# Fitting a nanobody to a winged helix-turn-helix domain

The surface covered by this nanobody centred on a helix lined with glutamates and glutamines, with an aspartate just beyond it and hydrophobic side chains nearby. It belonged to a winged helix-turn-helix domain-containing protein from uncultured Acetatifactor sp.

Target sequence: MSCWCVLKRNECSQNVYRMDNVAIHEKEHMVLLDGNPVELKPMEYSLLLMLVRHPNMVFSREQLLQEVWGDRYFGETRTVDNHIAILRKKLNWSEKIVTVHRVGYKLEVR

Starting nanobody: QVQLVESGGGLVQAEGSLRLSCLVSGDISGGVSMGWYRQAPGKQREFVARIGMFGRIDYADSVRGRFTISKDNSKKTLYLQMGSLQPEDTAVYYCRLLYRGDYWGQGTQVTVSS

Here is the predicted structure of the unmutated complex.
């Protein structure tokens, strides 16, 4: 997690995450892959943000459902799997988002 | 093995207060989410309040401002302080703990009379 502070026209942002070739500007809800914008649906973005805030932490599907989708969710844990697959594809992170067998998912950062 | 035991339910008059407790037993390491749900007769179980695994507190709109969720890690106990109780709050209240698994208590009855 990195932050830089500026005055007047520039503000300190603690909501910019950089992970390999991806940059996430939280205030703008903007994701860049190799400097190019990537379109993520709201829940895809929310899931991504949860993972990048807690690198190397293993989340169960139920934990991700509750923390990302909340208590008004009407679907199944398979929704988590589908969103993980979308993130892997859109960010070219098939090796960064790791399936932990019988447990869940983590974003692996060296 | 994780077990949850609720207590503190009972009969109370409208505008009264109760504090529910949920004692957690078992080995827990890492972040857990804990919360309260309730089920009135003939209705589906509904969310009341939660402390997420990262400390975020959320309330159902129907209880916001009247109920307070808290926990005491040294006592392994989750609390629900219920104030300004109304007959519509009558329900069985369940403690929920989400860790690697999803755990529920057996519930405690809260009855609010007019």

Every structure and binding outcome here came from computation rather than experiment. At each step, a script made a few changes to the running best, so individual effects could only be inferred. Residues are numbered sequentially along each chain, not by an antibody scheme.

## CDR2 and CDR3 along the helix

With R50Y, G52A and Y99R introduced, predicted affinity fell sharply. The binder's R50 had formed a salt bridge with target D71, G52 had grazed target E67, and the backbone of Y99 had hydrogen-bonded to target Q63. The variant could not be placed reliably, so losing the charge pair was only a possible cause.

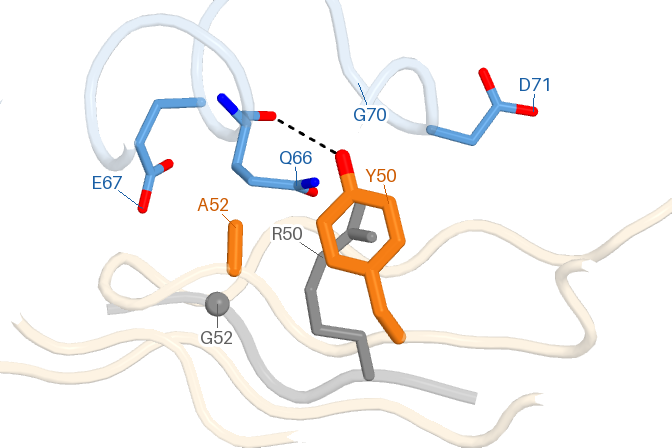
R50Y and G52A, with old side chains in gray, new ones in orange, and target Q66, E67, G70 and D71 in blue. Here and below, any dashes link polar atoms that lie close in one sampled model; only those that persist from model to model count as bonds in the text.

M53L, Y99G and R100L rendered the modelled binder much stickier toward the target. In CDR2, L53 kept its contacts with target F59 and E67 while trading target Q63 for M57. In CDR3, G99 preserved the backbone bond without a side chain, and L100 settled against target V58 and V103, where arginine had only skimmed the surface. Leucine probably suited those nonpolar valines better. This became the running best.

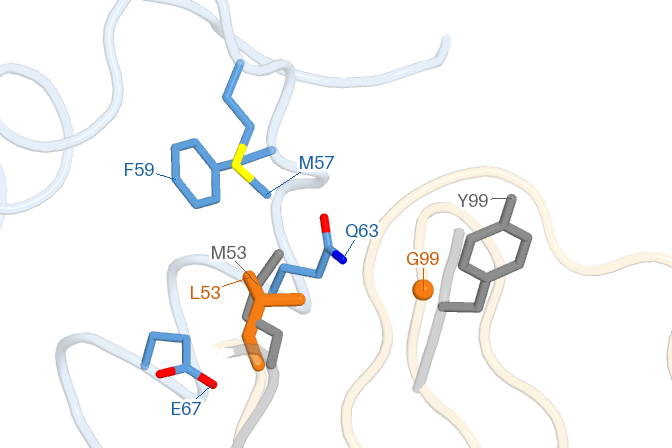
M53L and Y99G with target M57, F59, Q63 and E67.

The variant S33Q, R50T and F54W was predicted to be strongly affinity-lowering. The binder's S33 had hydrogen-bonded to target Q66, and F54 had nestled among target M50, H54, M57 and F59. Larger residues may have crowded these sites, and threonine lacked R50's charge, but no dependable pose emerged to check against.

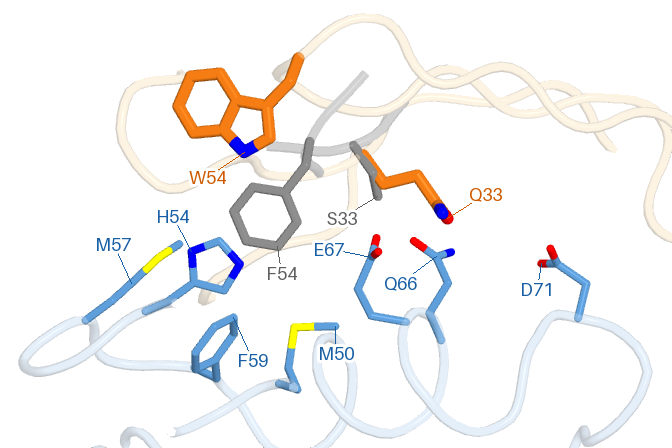
F54W and S33Q laid onto the earlier design's pose, with target M50, H54, M57, F59 and Q66.

## The surface beneath CDR2

The binder with R50K and G52R was expected to bind less avidly than the running best. K50 retained the salt bridge to target D71, and R52 added one to target E67. These attractive contacts did not explain the decline, although the binder's D58 now sat near target D71, where like charges may have repelled.

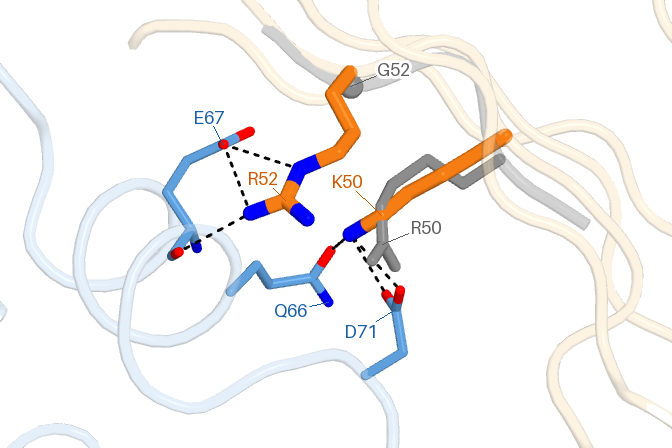
R50K and G52R with target Q66, E67 and D71.

When R50G, F54E and L98I were applied, predicted binding weakened greatly. G50 lost hold of the target, and E54 exchanged a broad hydrophobic contact for a salt bridge to target R53 and a hydrogen bond to target H54. I98 kept leucine's neighbours, but the pose shifted, and G99 and L100 lost their links to target Q63 and V103. The new polar pairings apparently could not compensate.

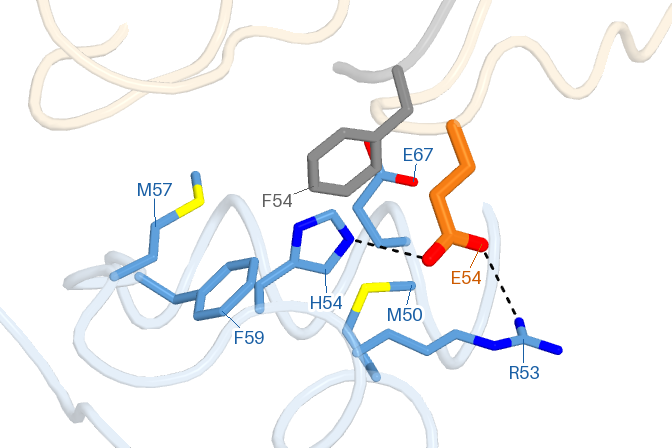
F54E with target M50, R53, H54, M57 and F59.

For S33I, R50W and L100D, the computed consequence was a large loss in binding. I33 and W50 leaned on the target's helix without the former hydrogen bond and salt bridge. D100, a charged residue where leucine had met valines, found no lasting partner. A new salt bridge from the binder's R56 to target E67 was evidently not enough.

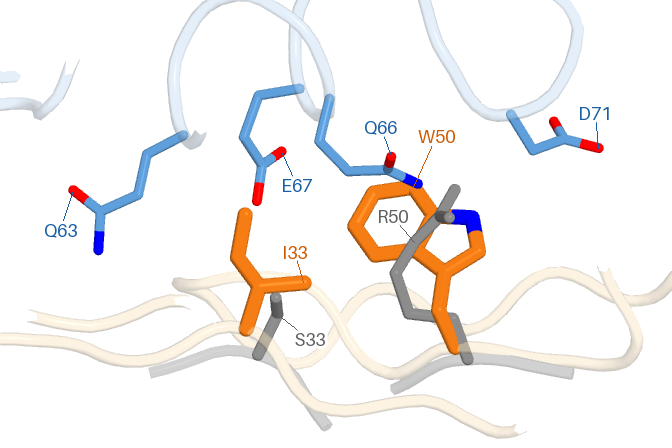
S33I and R50W with target Q63, Q66, E67 and D71.

## CDR3 and its neighbours

With L53V and L98F introduced, modelled affinity dropped steeply. The shorter V53 no longer reached target M57 and F59, while F98 lost leucine's contact with target Q66. The binder's S33 also let go of target Q66, and framework residues Y37 and F47 left target D71, suggesting a disturbance well beyond the changed sites.

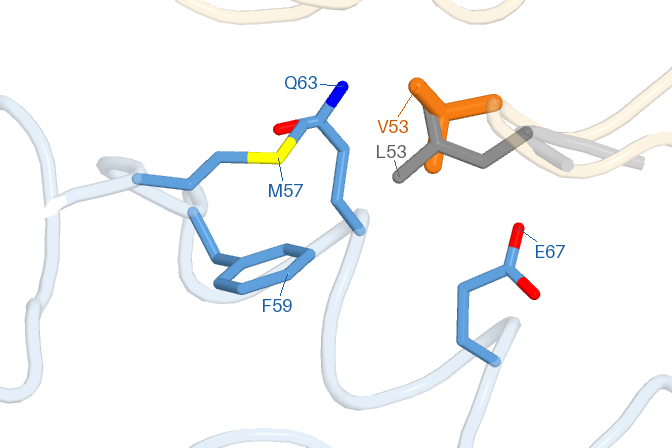
L53V with target M57, F59, Q63 and E67.

G52R, L98F and G99Y made the binder far less sticky in the prediction. R52 hydrogen-bonded to the backbone of target Q66, and F98 took over the backbone bond to target Q63, which Y99 hardly reached. Meanwhile the binder's Y37, F47 and R50 lost their interactions with target D71. The added bulk may have pried that edge open.

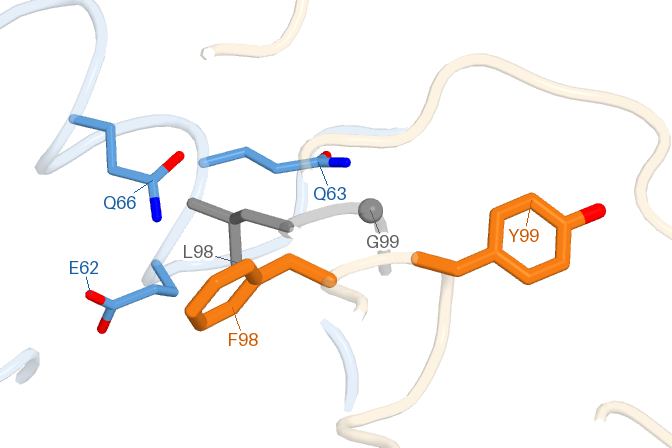
L98F and G99Y with target E62, Q63 and Q66.

The variant G99Y and L100G was computed to lower affinity greatly. Y99 lost the backbone bond to target Q63, and G100 had no side chain to lay against target V58 and V103. Tyrosine had made that bond in the starting design, so its effect seemed to depend on its neighbours.

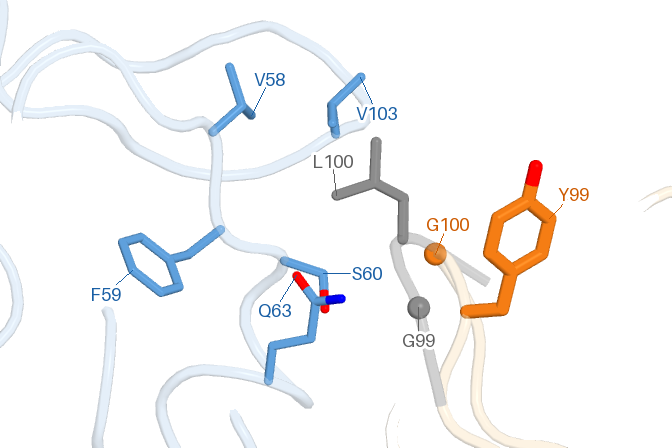
L100G and G99Y with target V58, F59, S60, Q63 and V103.

## CDR1 and the target's acidic residues

The binder with G31P and D58A was predicted to bind more avidly than the running best. Where glycine had brushed target Q63, P31 rested against target M57, and it may have stiffened CDR1. D58 had lacked a stable contact, but alanine removed a negative charge that had approached target D71 in several variants. Both changes were carried forward, despite the loss of Y37's hydrogen bond to that aspartate.

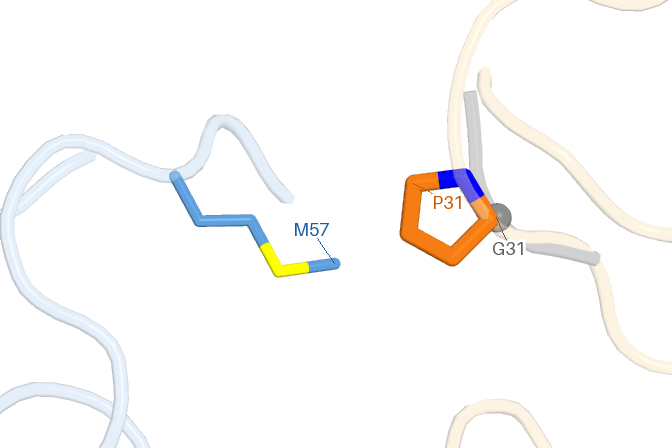
G31P with target M57.

When G52N and L98R were applied, modelled binding strengthened. N52 hydrogen-bonded to target E67, which glycine had scarcely touched. R98 stayed against target E62 and Q66 and added a salt bridge to the glutamate, so both changes plausibly helped by giving acidic groups a partner. P31 traded target M57 for a backbone bond to target Q63, and Y37 bonded to the backbone of target D71. This became the running best.

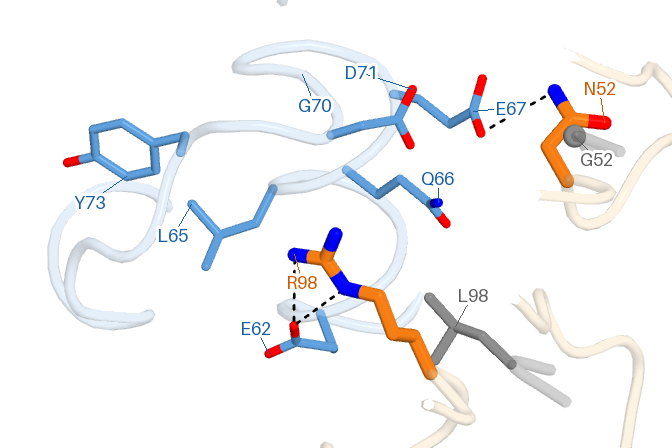
L98R and G52N with target E62, Q66, E67 and D71.

R50H and D102S brought a predicted loss in binding. S102 removed a like-charge pairing with target E62, but H50 offered hydrogen bonds to target Q66 and D71 in place of a salt bridge. Although the binder's R98 now also paired with target D71, a mostly neutral histidine seemed a poor substitute for arginine.

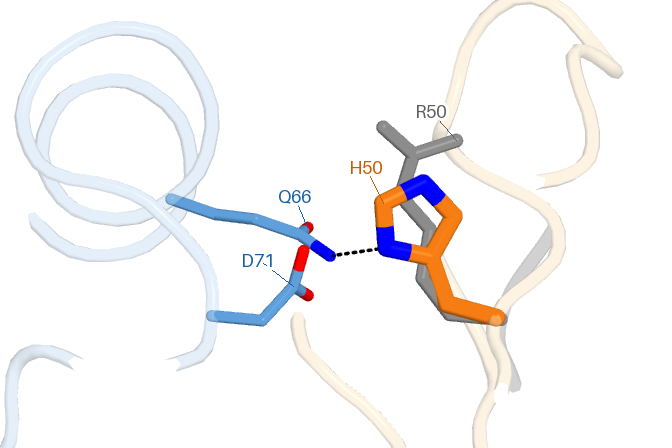
R50H with target Q66 and D71.

With R98L and G99A introduced, computed affinity fell. Leucine still lay along the helix but gave up the salt bridge to target E62, while the backbone bond from position 99 moved from target S60 to Q63. The lost charge was a plausible cause, though alanine's methyl group could also have mattered.

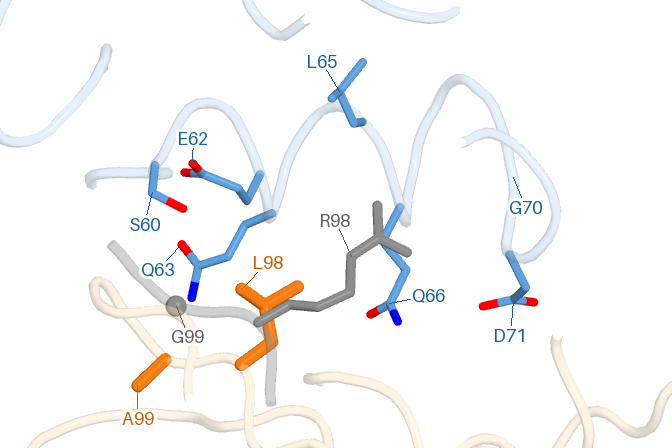
R98L and G99A with target S60, E62, Q63 and Q66.

## From the target's strand to its helix

S33A, R50I and L100I left the modelled binder much less sticky. A33 lacked the hydroxyl that could bond to target Q66, and I50 could not pair with target D71. Even I100, a leucine isomer, slipped off target V103, hinting that shape mattered as well as hydrophobicity.

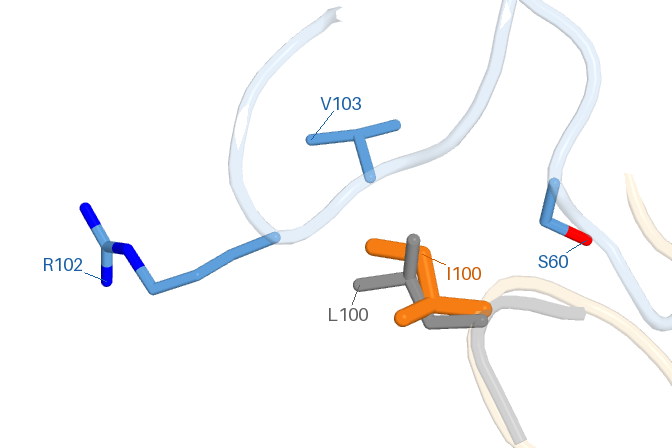
L100I with target S60, R102 and V103.

The variant P31A and R98F came out of the prediction as strongly affinity-lowering. It replaced the proline whose backbone bonded to target Q63 and the arginine paired with target E62. Its placement was too uncertain to reveal any new contacts.

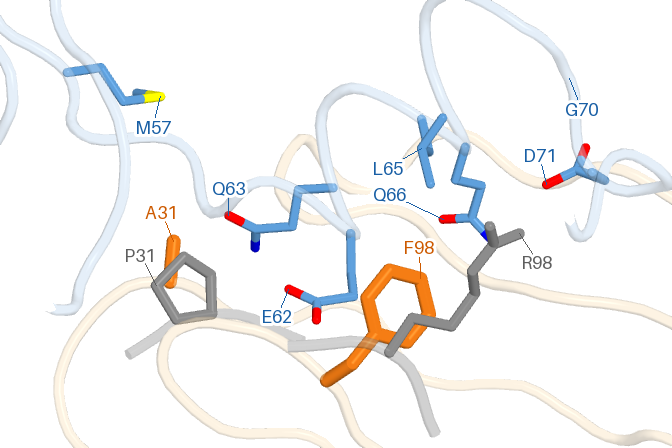
R98F and P31A with target M57, E62, Q63 and Q66.

The binder with S33H and L100Q was expected to bind less avidly than the running best. H33 hydrogen-bonded to target E67 instead of Q66, and Q100 still met target V103. The contacts gave no clear explanation, though a polar amide may have suited valine less well.

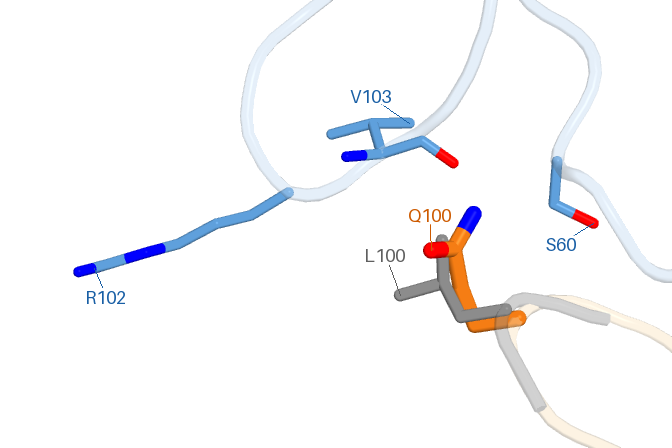
L100Q with target S60, R102 and V103.

When R96N and R98K were applied, predicted binding weakened markedly. Both arginines had formed salt bridges with target E62. N96 made no consistent contact, and K98 stayed beside the glutamate without bridging to it, so positive charge alone seemed insufficient. The binder's F54 and W104 also parted from target F59 and F74, respectively.

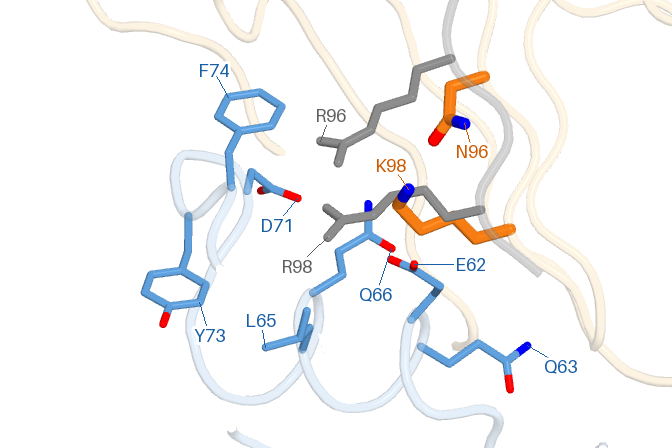
R98K and R96N with target E62, Q63, Q66 and F74.

## The whole interface

The best design overall carried G31P, G52N, M53L, D58A, L98R, Y99G and R100L. It was predicted to bind far better than the start, with a confidently modelled interface.

Final nanobody: QVQLVESGGGLVQAEGSLRLSCLVSGDISGPVSMGWYRQAPGKQREFVARINLFGRIAYADSVRGRFTISKDNSKKTLYLQMGSLQPEDTAVYYCRLRGLGDYWGQGTQVTVSS

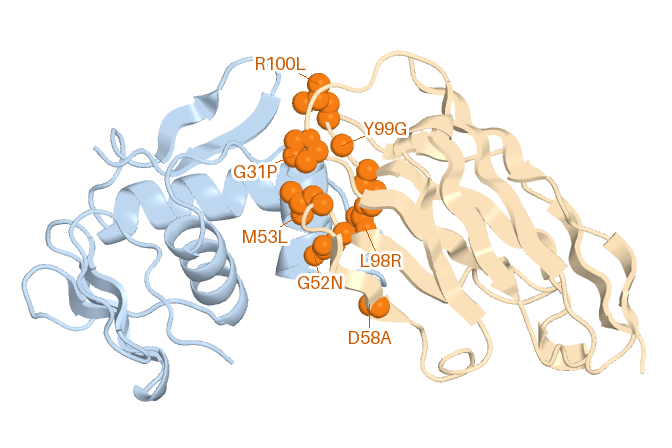
The final complex, with the target in pale blue, the binder in pale orange and side chains that differ from the start as orange spheres.

The predictions favored arginines facing the target's acids: R50 at target D71, and R96 and R98 at target E62. Along the helix they favored compact polar residues, with S33 bonding to target Q66 and N52 to target E67, while P31 and G99 bonded through their backbones. Hydrophobic residues covered the flanks: L53 and F54 around target F59, L100 at target V103, and framework Y37, F47 and W104 along the target loop from D71 to F74.

They disfavored variants that replaced R50, enlarged S33 or G99, put phenylalanine at binder position 98, or placed acids at positions 54 and 100. A neutral residue also looked preferable at binder position 58. Because every step combined changes, these preferences describe a pattern across designs rather than the proven effect of any one residue.